# Design review: an antibody Fv against an LXG domain-containing protein

## The target and the starting design

The target is an LXG domain-containing protein from Ligilactobacillus, and the chain used here may be one domain of it. Every structure and every binding effect below is computed, not measured, so whether any of these designs really binds is unknown.

Target sequence: MRRVNVNQYLGAINNVLDSTQKMSAKMDPYFNIFRSALNDDEEIEAEDYQATQVSFGEGVKQYQTNLTTLEKAQAPAQLIGVHRNLIAHYREFVKGCEAMNASIDYQDHQVDRKQFDAAEKAQETAMDKVNRSVQKIIRGLHLA

The binder is an antibody Fv, written H: for the heavy chain and L: for the light chain. Numbering simply runs along each chain as shown, not by an antibody scheme.

Starting design: VH: EVQLQESGPSLVKPSQTLSLTCSVTGDPKLLDAWSWIRKFPGNKLEYMGYISFSGNTDYHPSLKSRISITRDTSKNQYYLQLNSVTTEDTATYYCASKNLDVWGAGTTVTVSS VL: DIVLTQSPATLSVTPGDSVSLSCRASQSIKKFLHWYQQKSHESPRLLIKYAKVRESGIPSRFSGSGSGTDFTLSINSVETEDFGMYFCQQSVTDVLTFGGGTKLEIK

The predicted pose of the binder on its target:
Amino acid sequence: MRRVNVNQYLGAINNVLDSTQKMSAKMDPYFNIFRSALNDDEEIEAEDYQATQVSFGEGVKQYQTNLTTLEKAQAPAQLIGVHRNLIAHYREFVKGCEAMNASIDYQDHQVDRKQFDAAEKAQETAMDKVNRSVQKIIRGLHLA
Amino acid sequence: EVQLQESGPSLVKPSQTLSLTCSVTGDPKLLDAWSWIRKFPGNKLEYMGYISFSGNTDYHPSLKSRISITRDTSKNQYYLQLNSVTTEDTATYYCASKNLDVWGAGTTVTVSS
Amino acid sequence: DIVLTQSPATLSVTPGDSVSLSCRASQSIKKFLHWYQQKSHESPRLLIKYAKVRESGIPSRFSGSGSGTDFTLSINSVETEDFGMYFCQQSVTDVLTFGGGTKLEIK
């Protein structure tokens, strides 16, 4: 049976985006601690490195799971192209999150500032594209 | 930058439903979520609940039986309904971003017979 | 619900004084503690997020500290525009709660 249930499809998209927002909120304290310390040339406490390692590790795993959910979702025929773009942009977001996590040396308590900054920008750019793809999907569902 | 503005009646009778609108302008992002907070006489703040971009809601347990938060995404408007109000619901009502970093100007609602 | 207790209720100071405002949580909220300023006839303004991270545009005389249950907002050399209400707020749970506030007033 090849019939696509629009409500199930939209539900899958919404679950991924809700999960992304919830995980981002849990990571946000640690992102802000690192961003503030980098901007002010301040030391970051060992406790904060340890907590960030746990939080960012969980975040990357959740975002990778979300990407798999998008890859498995069955888009309506008229939205397959837009859905493929959504997958590509979400994958860029995941890579940005992985790059930010990799910019932090949790053993030596060092941060690669250049990689951290680039990863932040990559995540922001990718999420803007994710948002635009979702808008196209919502518009296409109302017009279908 | 995002701007928030509350609107609705300034006076509501007990047992009626309080209905408020939050209008969002500027450059809101699709994934943004919006909250309602109220400030009672005496400066006590109470978080009421939020609505996500997907329409999922989460309400303060003490209000769950009589609160409803809804939206019209085509208008970037978010709505608060509070049923069966009493004089104890007299407060200034704010809408804000989910993280409470952007607040509306607030609208004062008096519940009086 | 997580109860936040702010002290003192009122703090009377002269411009130029340095002050500390306390917020204590009924259980650990880690670093999920935020500080707001509200002046008369204005909406609340976020000052400090996550216990110690200053919001963009907030003067450096404002600083925050603490973790777990005991948190402090410090204002170094109070200026005349700083008088008003200060609230703490926790976000460790989805049921957000606020402290009762501290009024900073001119002596």

In the modelled complex, the Fv sits on a mostly helical surface. The heavy chain covers target helix residues around Asn14 to Gln21 and Met127 to Ile138. There, H:Leu30 rests on target Asn131 and Val134, and H:Leu31 on target Leu17 and Asn131, while H:Ser54 and H:Asn56 hydrogen-bond to target Asp18. The light chain covers the stretch from target Asp28 to Ser36 and reaches Asp48. L:Tyr50 and L:Val53 supply much of the packing there, and L:Lys31 and L:Lys52 form salt bridges with target Asp48.

Each mutation below is made on the working design, meaning the best one so far, and is compared with it.

## H:S52T

H:Ser52 lies in CDR-H2, close to target Asp18 and Gln21 but making only slight contact with them. The mutation adds a methyl group and keeps the hydroxyl.

The predicted effect of H:S52T on binding is positive, and the mutation joins the working design. H:Thr52 now hydrogen-bonds to target Asp18, although the neighboring H:Phe53 gives up its packing on target Leu17. The new polar link to an acidic residue is a likely reason for the gain.

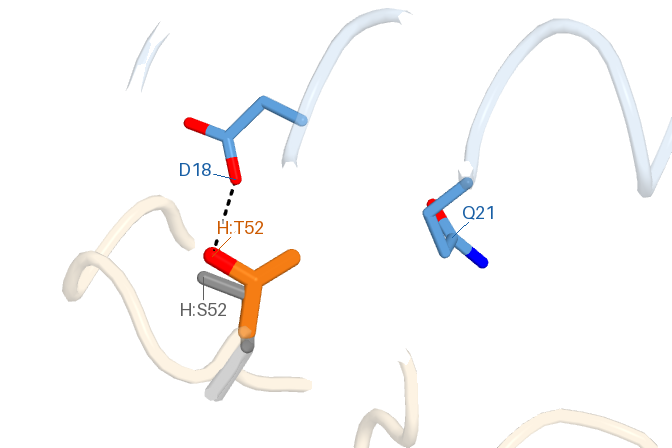
H:S52T in close-up, with the old side chain in gray, the new one in orange, and target Asp18 and Gln21 in blue. Each close-up shows one of several predicted models, with close polar atoms joined by dashes; some don't hold up in repeat predictions, and the text doesn't count them.

## H:S54K

H:Ser54, also in CDR-H2, packs on target Asn14 and hydrogen-bonds to target Asp18. Lysine replaces this small polar side chain with a long, positively charged one.

The binder bearing H:S54K is predicted to stick to the target worse than the working design, so serine stays. On paper the exchange looks fair: H:Lys54 still packs on target Asn14 and forms a salt bridge with target Asp18. L:Lys52 gains a salt bridge with target Asp48 and L:Val53 gains packing on target Ile33, while H:Lys29 loses its salt bridge with target Asp128. These contacts do not account for the drop.

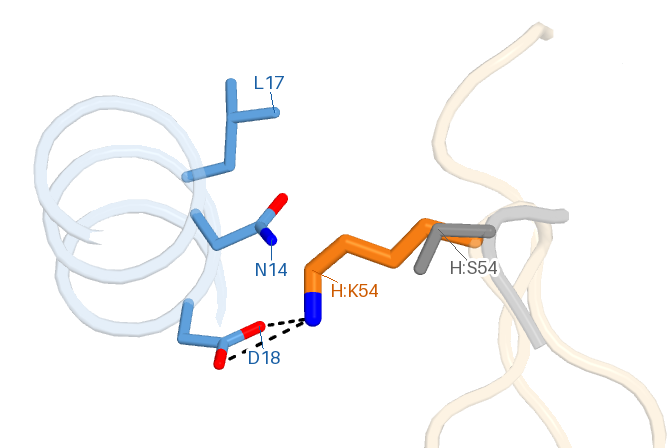
H:S54K in close-up, with the old binder laid onto the new pose and target Asn14, Leu17 and Asp18 shown.

## H:L30V

H:Leu30 in CDR-H1 packs on target Asn131, Val134 and Gln135. Valine is also hydrophobic, but shorter.

Once the H:L30V variant is adopted, the binder is predicted to bind the target more tightly, and valine is carried forward. H:Val30 keeps target Asn131 and Val134, swaps Gln135 for Leu17, and makes a hydrogen bond from its own backbone to target Asn131. The smaller side chain may simply suit the space here better.

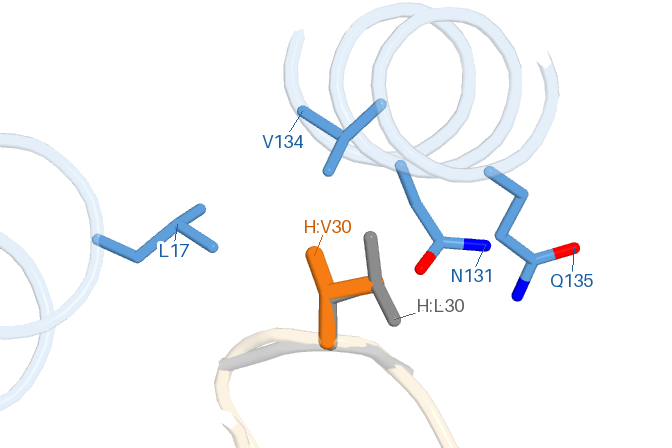
H:L30V in close-up, with target Leu17, Asn131, Val134 and Gln135 shown.

## H:K29S

H:Lys29, just before that valine in CDR-H1, packs on target Asn131. Serine removes both its length and its charge.

When introduced into this binder, H:K29S is predicted to have no real effect on binding, and the working design keeps lysine. H:Ser29 makes only light contact with target Asn131. The lysine's packing was probably worth little by itself.

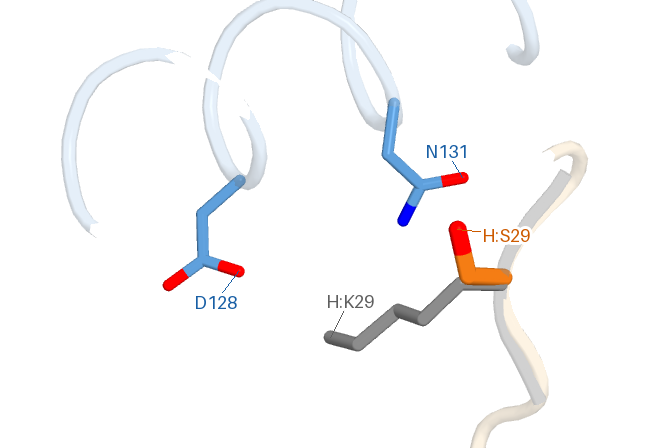
H:K29S in close-up, with target Asp128 and Asn131 shown.

## H:L31F

H:Leu31 is the central hydrophobic residue of CDR-H1, set against target Leu17, Thr20, Gln21 and Met127. Phenylalanine offers a larger, aromatic side chain.

Computed H:L31F versus the working design; the predicted outcome is flat for binding, and leucine stays. H:Phe31 keeps target Leu17, Thr20 and Met127, and trades Gln21 for Val130. One hydrophobic side chain stands in for another, which fits the even result.

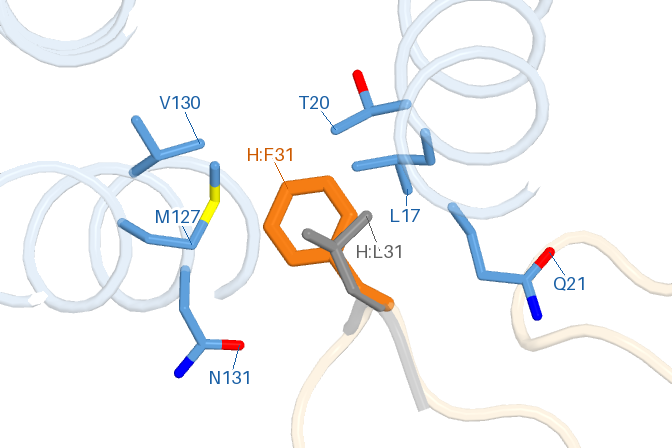
H:L31F in close-up, with target Leu17, Thr20, Gln21, Met127, Val130 and Asn131 shown.

## H:S54T

This mutation returns to H:Ser54, which packs on target Asn14 and hydrogen-bonds to target Asp18. Threonine keeps the hydroxyl and adds a methyl group.

The predicted effect of H:S54T on binding is neutral, and serine remains. H:Thr54 holds on to the hydrogen bond and to target Asn14, and adds packing on target Leu17 and Asp18. Since the polar link survives, little of substance seems to change.

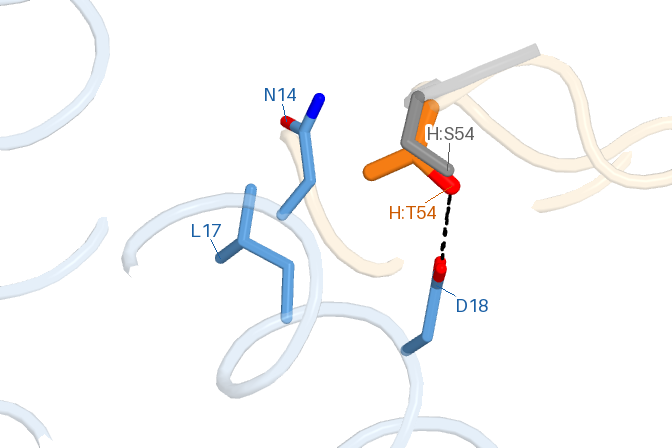
H:S54T in close-up, with target Asn14, Leu17 and Asp18 shown.

## H:K98Y

H:Lys98 sits in CDR-H3 and makes only a glancing contact with target Gln21. Tyrosine swaps its charge for an aromatic ring.

The binder bearing H:K98Y is predicted to stick to the target as well as the working design does, and the mutation is not kept. H:Tyr98 packs on target Ala25, while H:Asn56 loses its hydrogen bond to target Asp18. The gain and the loss may offset each other.

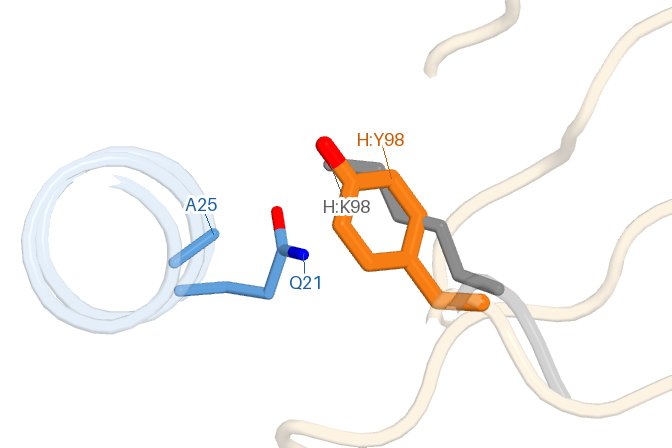
H:K98Y in close-up, with target Gln21 and Ala25 shown.

## H:L31Q

Here H:Leu31, packed on target Leu17, Thr20, Gln21 and Met127, becomes glutamine, which is similar in length but polar.

Once the H:L31Q variant is adopted, the binder is predicted to bind the target far more loosely, so leucine stays. H:Gln31 packs on target Met127 alone. A polar side chain is probably a poor partner for the hydrophobic residues at this spot.

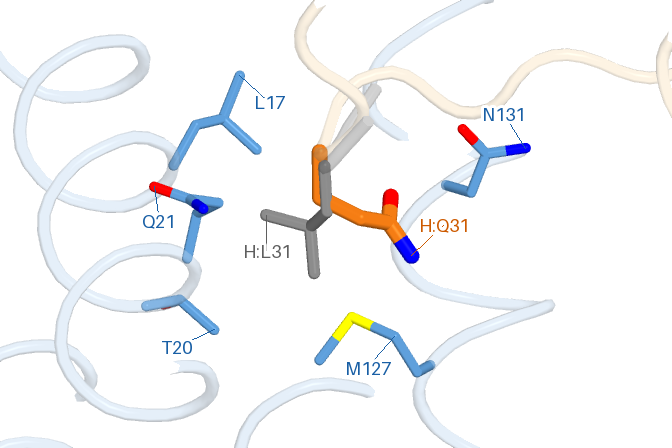
H:L31Q in close-up, with target Leu17, Thr20, Gln21, Met127 and Asn131 shown.

## H:F53Y

H:Phe53 in CDR-H2 packs on target Ile138. Tyrosine keeps the aromatic ring and adds a hydroxyl.

When introduced into this binder, H:F53Y is predicted to have no effect on binding, and phenylalanine is retained. H:Tyr53 touches target Leu17 and Ile138 only lightly. The retained ring may explain why so little changes.

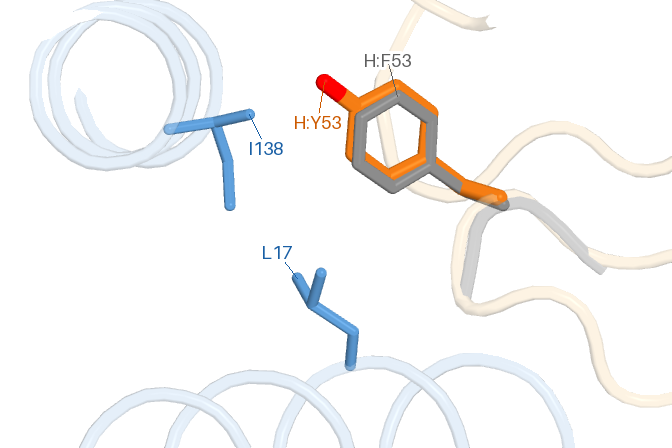
H:F53Y in close-up, with target Leu17 and Ile138 shown.

## H:T52H

H:Thr52, now part of the working design, hydrogen-bonds to target Asp18. Histidine is bulkier and carries an aromatic ring.

Computed H:T52H versus the working design; the predicted outcome is negative for binding, and threonine stays. H:His52 packs on target Leu17, Asp18 and Gln21, but the hydrogen bond is gone. Broader packing apparently does not repay that loss.

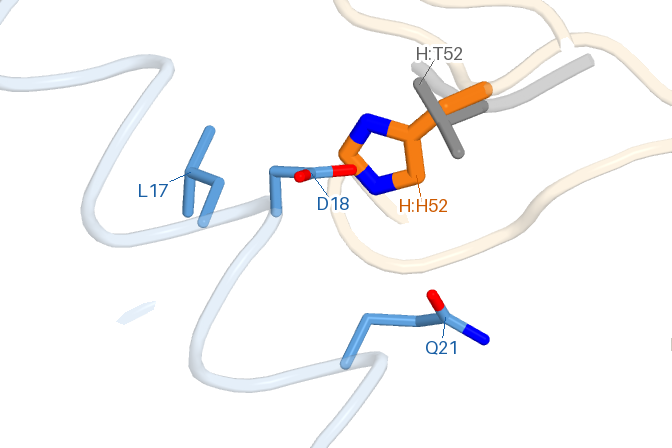
H:T52H in close-up, with target Leu17, Asp18 and Gln21 shown.

## L:K31Y

On the light chain, L:Lys31 in CDR-L1 forms salt bridges with target Glu45 and Asp48. Tyrosine gives up the positive charge.

The predicted effect of L:K31Y on binding is neutral, and lysine remains. L:Tyr31 only brushes target Glu45 and Asp48. The salt bridges seem to add little to the computed binding.

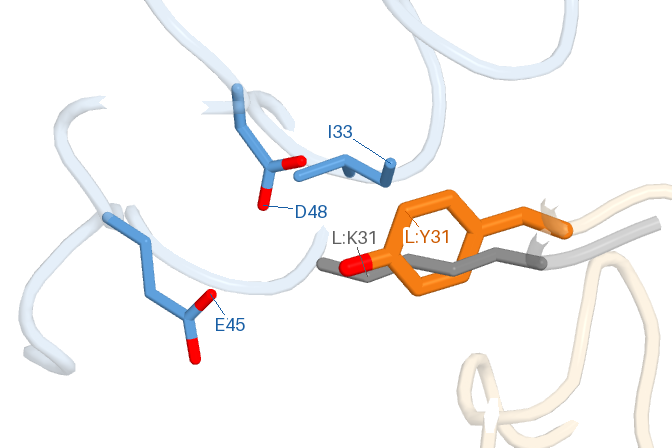
L:K31Y in close-up, with target Ile33, Glu45 and Asp48 shown.

## L:Y50L

L:Tyr50 in CDR-L2 hydrogen-bonds to target Asp28 and packs on target Asp28, Pro29 and Asn32. Leucine is hydrophobic, with neither ring nor hydroxyl.

The binder bearing L:Y50L is predicted to hold the target as well as the working design, and tyrosine stays. L:Leu50 packs on target Pro29 alone, and two hydrogen bonds disappear elsewhere, from H:Asn56 to target Asp18 and from L:Lys49 to target Asn32. With so many contacts lost, a drop in the prediction would be no surprise, so the contacts do not explain the even result.

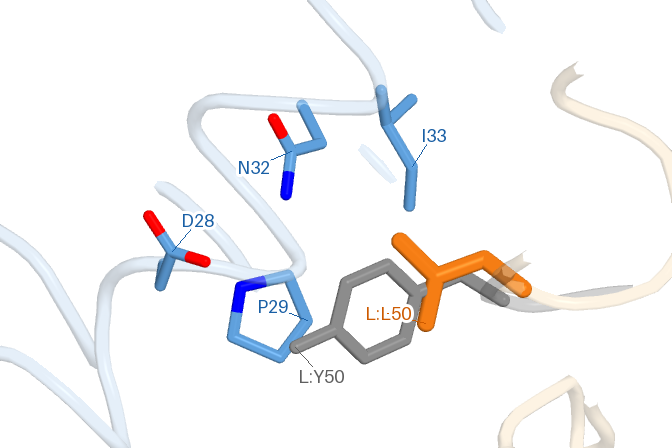
L:Y50L in close-up, with target Asp28, Pro29, Asn32 and Ile33 shown.

## H:L31G, H:N56Y and L:Y50V

Three mutations come together. H:L31G removes the side chain that packs on target Leu17, Thr20, Gln21 and Met127. H:N56Y replaces an asparagine hydrogen-bonded to target Asp18. L:Y50V replaces the tyrosine that hydrogen-bonds to target Asp28 and packs on target Asp28, Pro29 and Asn32.

Once this triple variant is adopted, the binder is predicted to bind the target much more loosely, and none of the three is kept. H:Gly31 barely meets target Gln21, H:Tyr56 lightly touches target Asp18 and Lys22, and L:Val50 packs on target Pro29 and Ile33. L:Phe32 gains target Tyr30, but L:Lys49 loses its hydrogen bond to target Asn32. Losing the hydrophobic side chain at H:31 is a plausible contributor, though this design cannot separate the three.

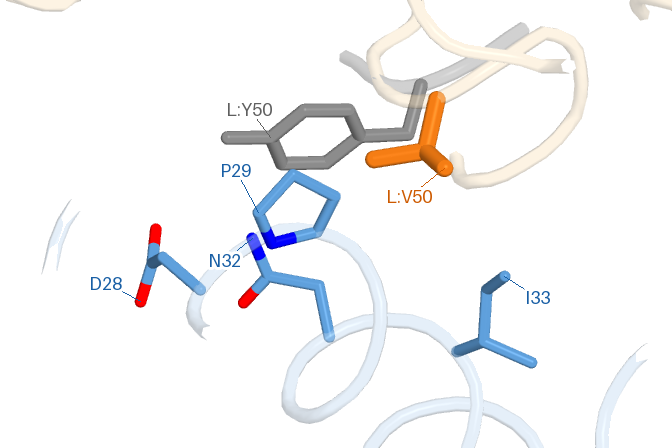
L:Y50V, one of the three mutations, in close-up, with target Asp28, Pro29, Asn32 and Ile33 shown.

## H:K29S, H:L31F and H:N56K

Two mutations already seen singly now join a new one. H:Lys29 packs on target Asn131, H:Leu31 on target Leu17, Thr20, Gln21 and Met127, and H:Asn56 hydrogen-bonds to target Asp18.

When introduced together into this binder, the three mutations are predicted to improve binding to the target, and all are carried forward. H:Phe31 packs on target Leu17, Thr20, Met127 and Val130, while H:Ser29 and H:Lys56 make only light contact with target Asn131 and Asp18, respectively. H:K29S and H:L31F were each flat alone, so the gain may come from H:N56K or from the combination; the contacts do not settle it.

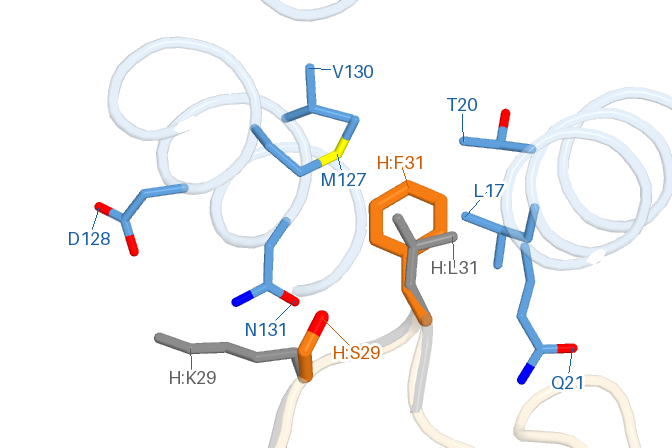
H:L31F and H:K29S in close-up, with target Leu17, Thr20, Gln21, Met127, Asp128, Val130 and Asn131 shown.

## H:A33S

H:Ala33, also in CDR-H1, lightly touches target Gln21. Serine adds a hydroxyl at almost no cost in size.

Computed H:A33S versus the working design; the predicted outcome is flat for binding, and alanine stays. H:Ser33 does hydrogen-bond to target Gln21, but this extra polar link appears to be worth little.

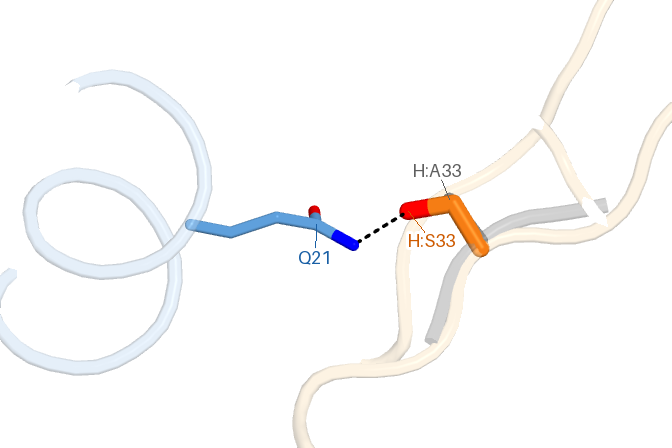
H:A33S in close-up, with target Gln21 shown.

## H:V30I

H:Val30 packs on target Leu17, Asn131 and Val134, and its backbone hydrogen-bonds to target Asn131. Isoleucine is one carbon larger.

The predicted effect of H:V30I on binding is negative, so valine stays. H:Ile30 keeps every one of those contacts, which therefore offer no explanation. Its extra bulk may be unwelcome, in line with the earlier comparison of leucine and valine.

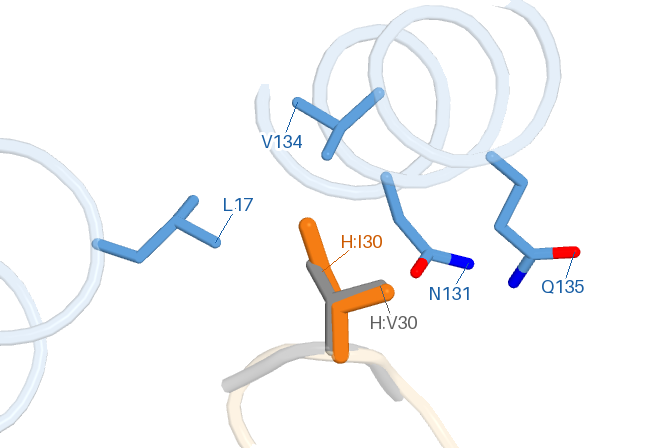
H:V30I in close-up, with target Leu17, Asn131, Val134 and Gln135 shown.

## H:F31W, H:D32L and H:A33H

Three neighbors in CDR-H1 change at once. H:Phe31 packs on target Leu17, Thr20, Met127 and Val130, while H:Asp32 and H:Ala33 each lightly touch target Gln21.

The binder bearing all three is predicted to stick to the target worse than the working design, and none is adopted. H:Trp31 keeps its predecessor's packing and adds a side-chain hydrogen bond to the backbone of target Met127. H:His33 packs on target Gln21, H:Ser29 gains packing on target Asn131, and H:Leu32 has no steady target contact. The contacts mostly grow, so they do not explain the decline, and no single mutation can be blamed.

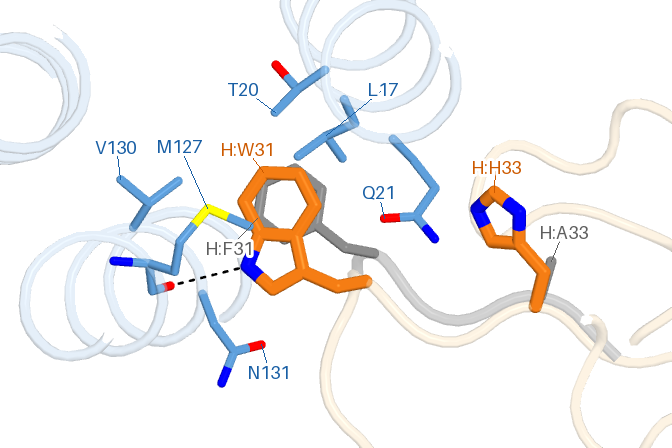
H:F31W and H:A33H in close-up, with target Leu17, Thr20, Gln21, Met127, Val130 and Asn131 shown.

## The final design

The best design carries H:K29S, H:L30V, H:L31F, H:S52T and H:N56K. It is predicted to bind far better than the starting design, and its modelled interface is a confident one.

Final design: VH: EVQLQESGPSLVKPSQTLSLTCSVTGDPSVFDAWSWIRKFPGNKLEYMGYITFSGKTDYHPSLKSRISITRDTSKNQYYLQLNSVTTEDTATYYCASKNLDVWGAGTTVTVSS VL: DIVLTQSPATLSVTPGDSVSLSCRASQSIKKFLHWYQQKSHESPRLLIKYAKVRESGIPSRFSGSGSGTDFTLSINSVETEDFGMYFCQQSVTDVLTFGGGTKLEIK

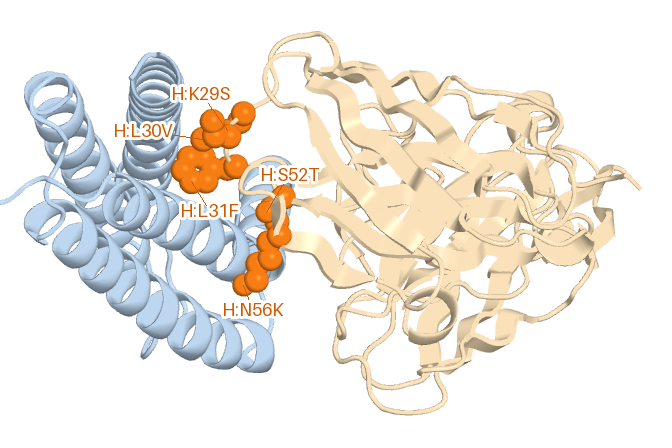
The whole final complex, with the target in pale blue, the binder in pale orange, and the side chains that differ from the start as orange spheres.

## What this target wants from a binder

The predictions favor a hydrophobic heavy-chain center over target Leu17, Thr20, Met127 and Val130. H:31 should be leucine or phenylalanine; glutamine is strongly disfavored, and glycine and tryptophan appear only in combinations that lose. At H:30, valine is preferred to both leucine and isoleucine, so compactness seems to matter beside target Asn131 and Val134.

Around target Asp18, the predictions favor small hydroxyl side chains: threonine at H:52, rather than serine or histidine, and serine or threonine at H:54, rather than lysine. Lysine at H:56 belongs to a winning combination, but its own share is unproven. H:53 accepts either phenylalanine or tyrosine.

On the light chain, L:Tyr50 and L:Lys31 make attractive contacts, yet each tolerates a single replacement in the predictions. L:Phe32, L:Lys49, L:Lys52, L:Val53 and L:Arg54 also contact the target in the final model, but none was varied, so their importance remains open.

The main things to avoid are a polar side chain at H:31 and extra bulk at H:30. Added contacts are also a poor guide by themselves: H:S54K and the H:31 to H:33 triple both gain interactions, and both are predicted to bind worse.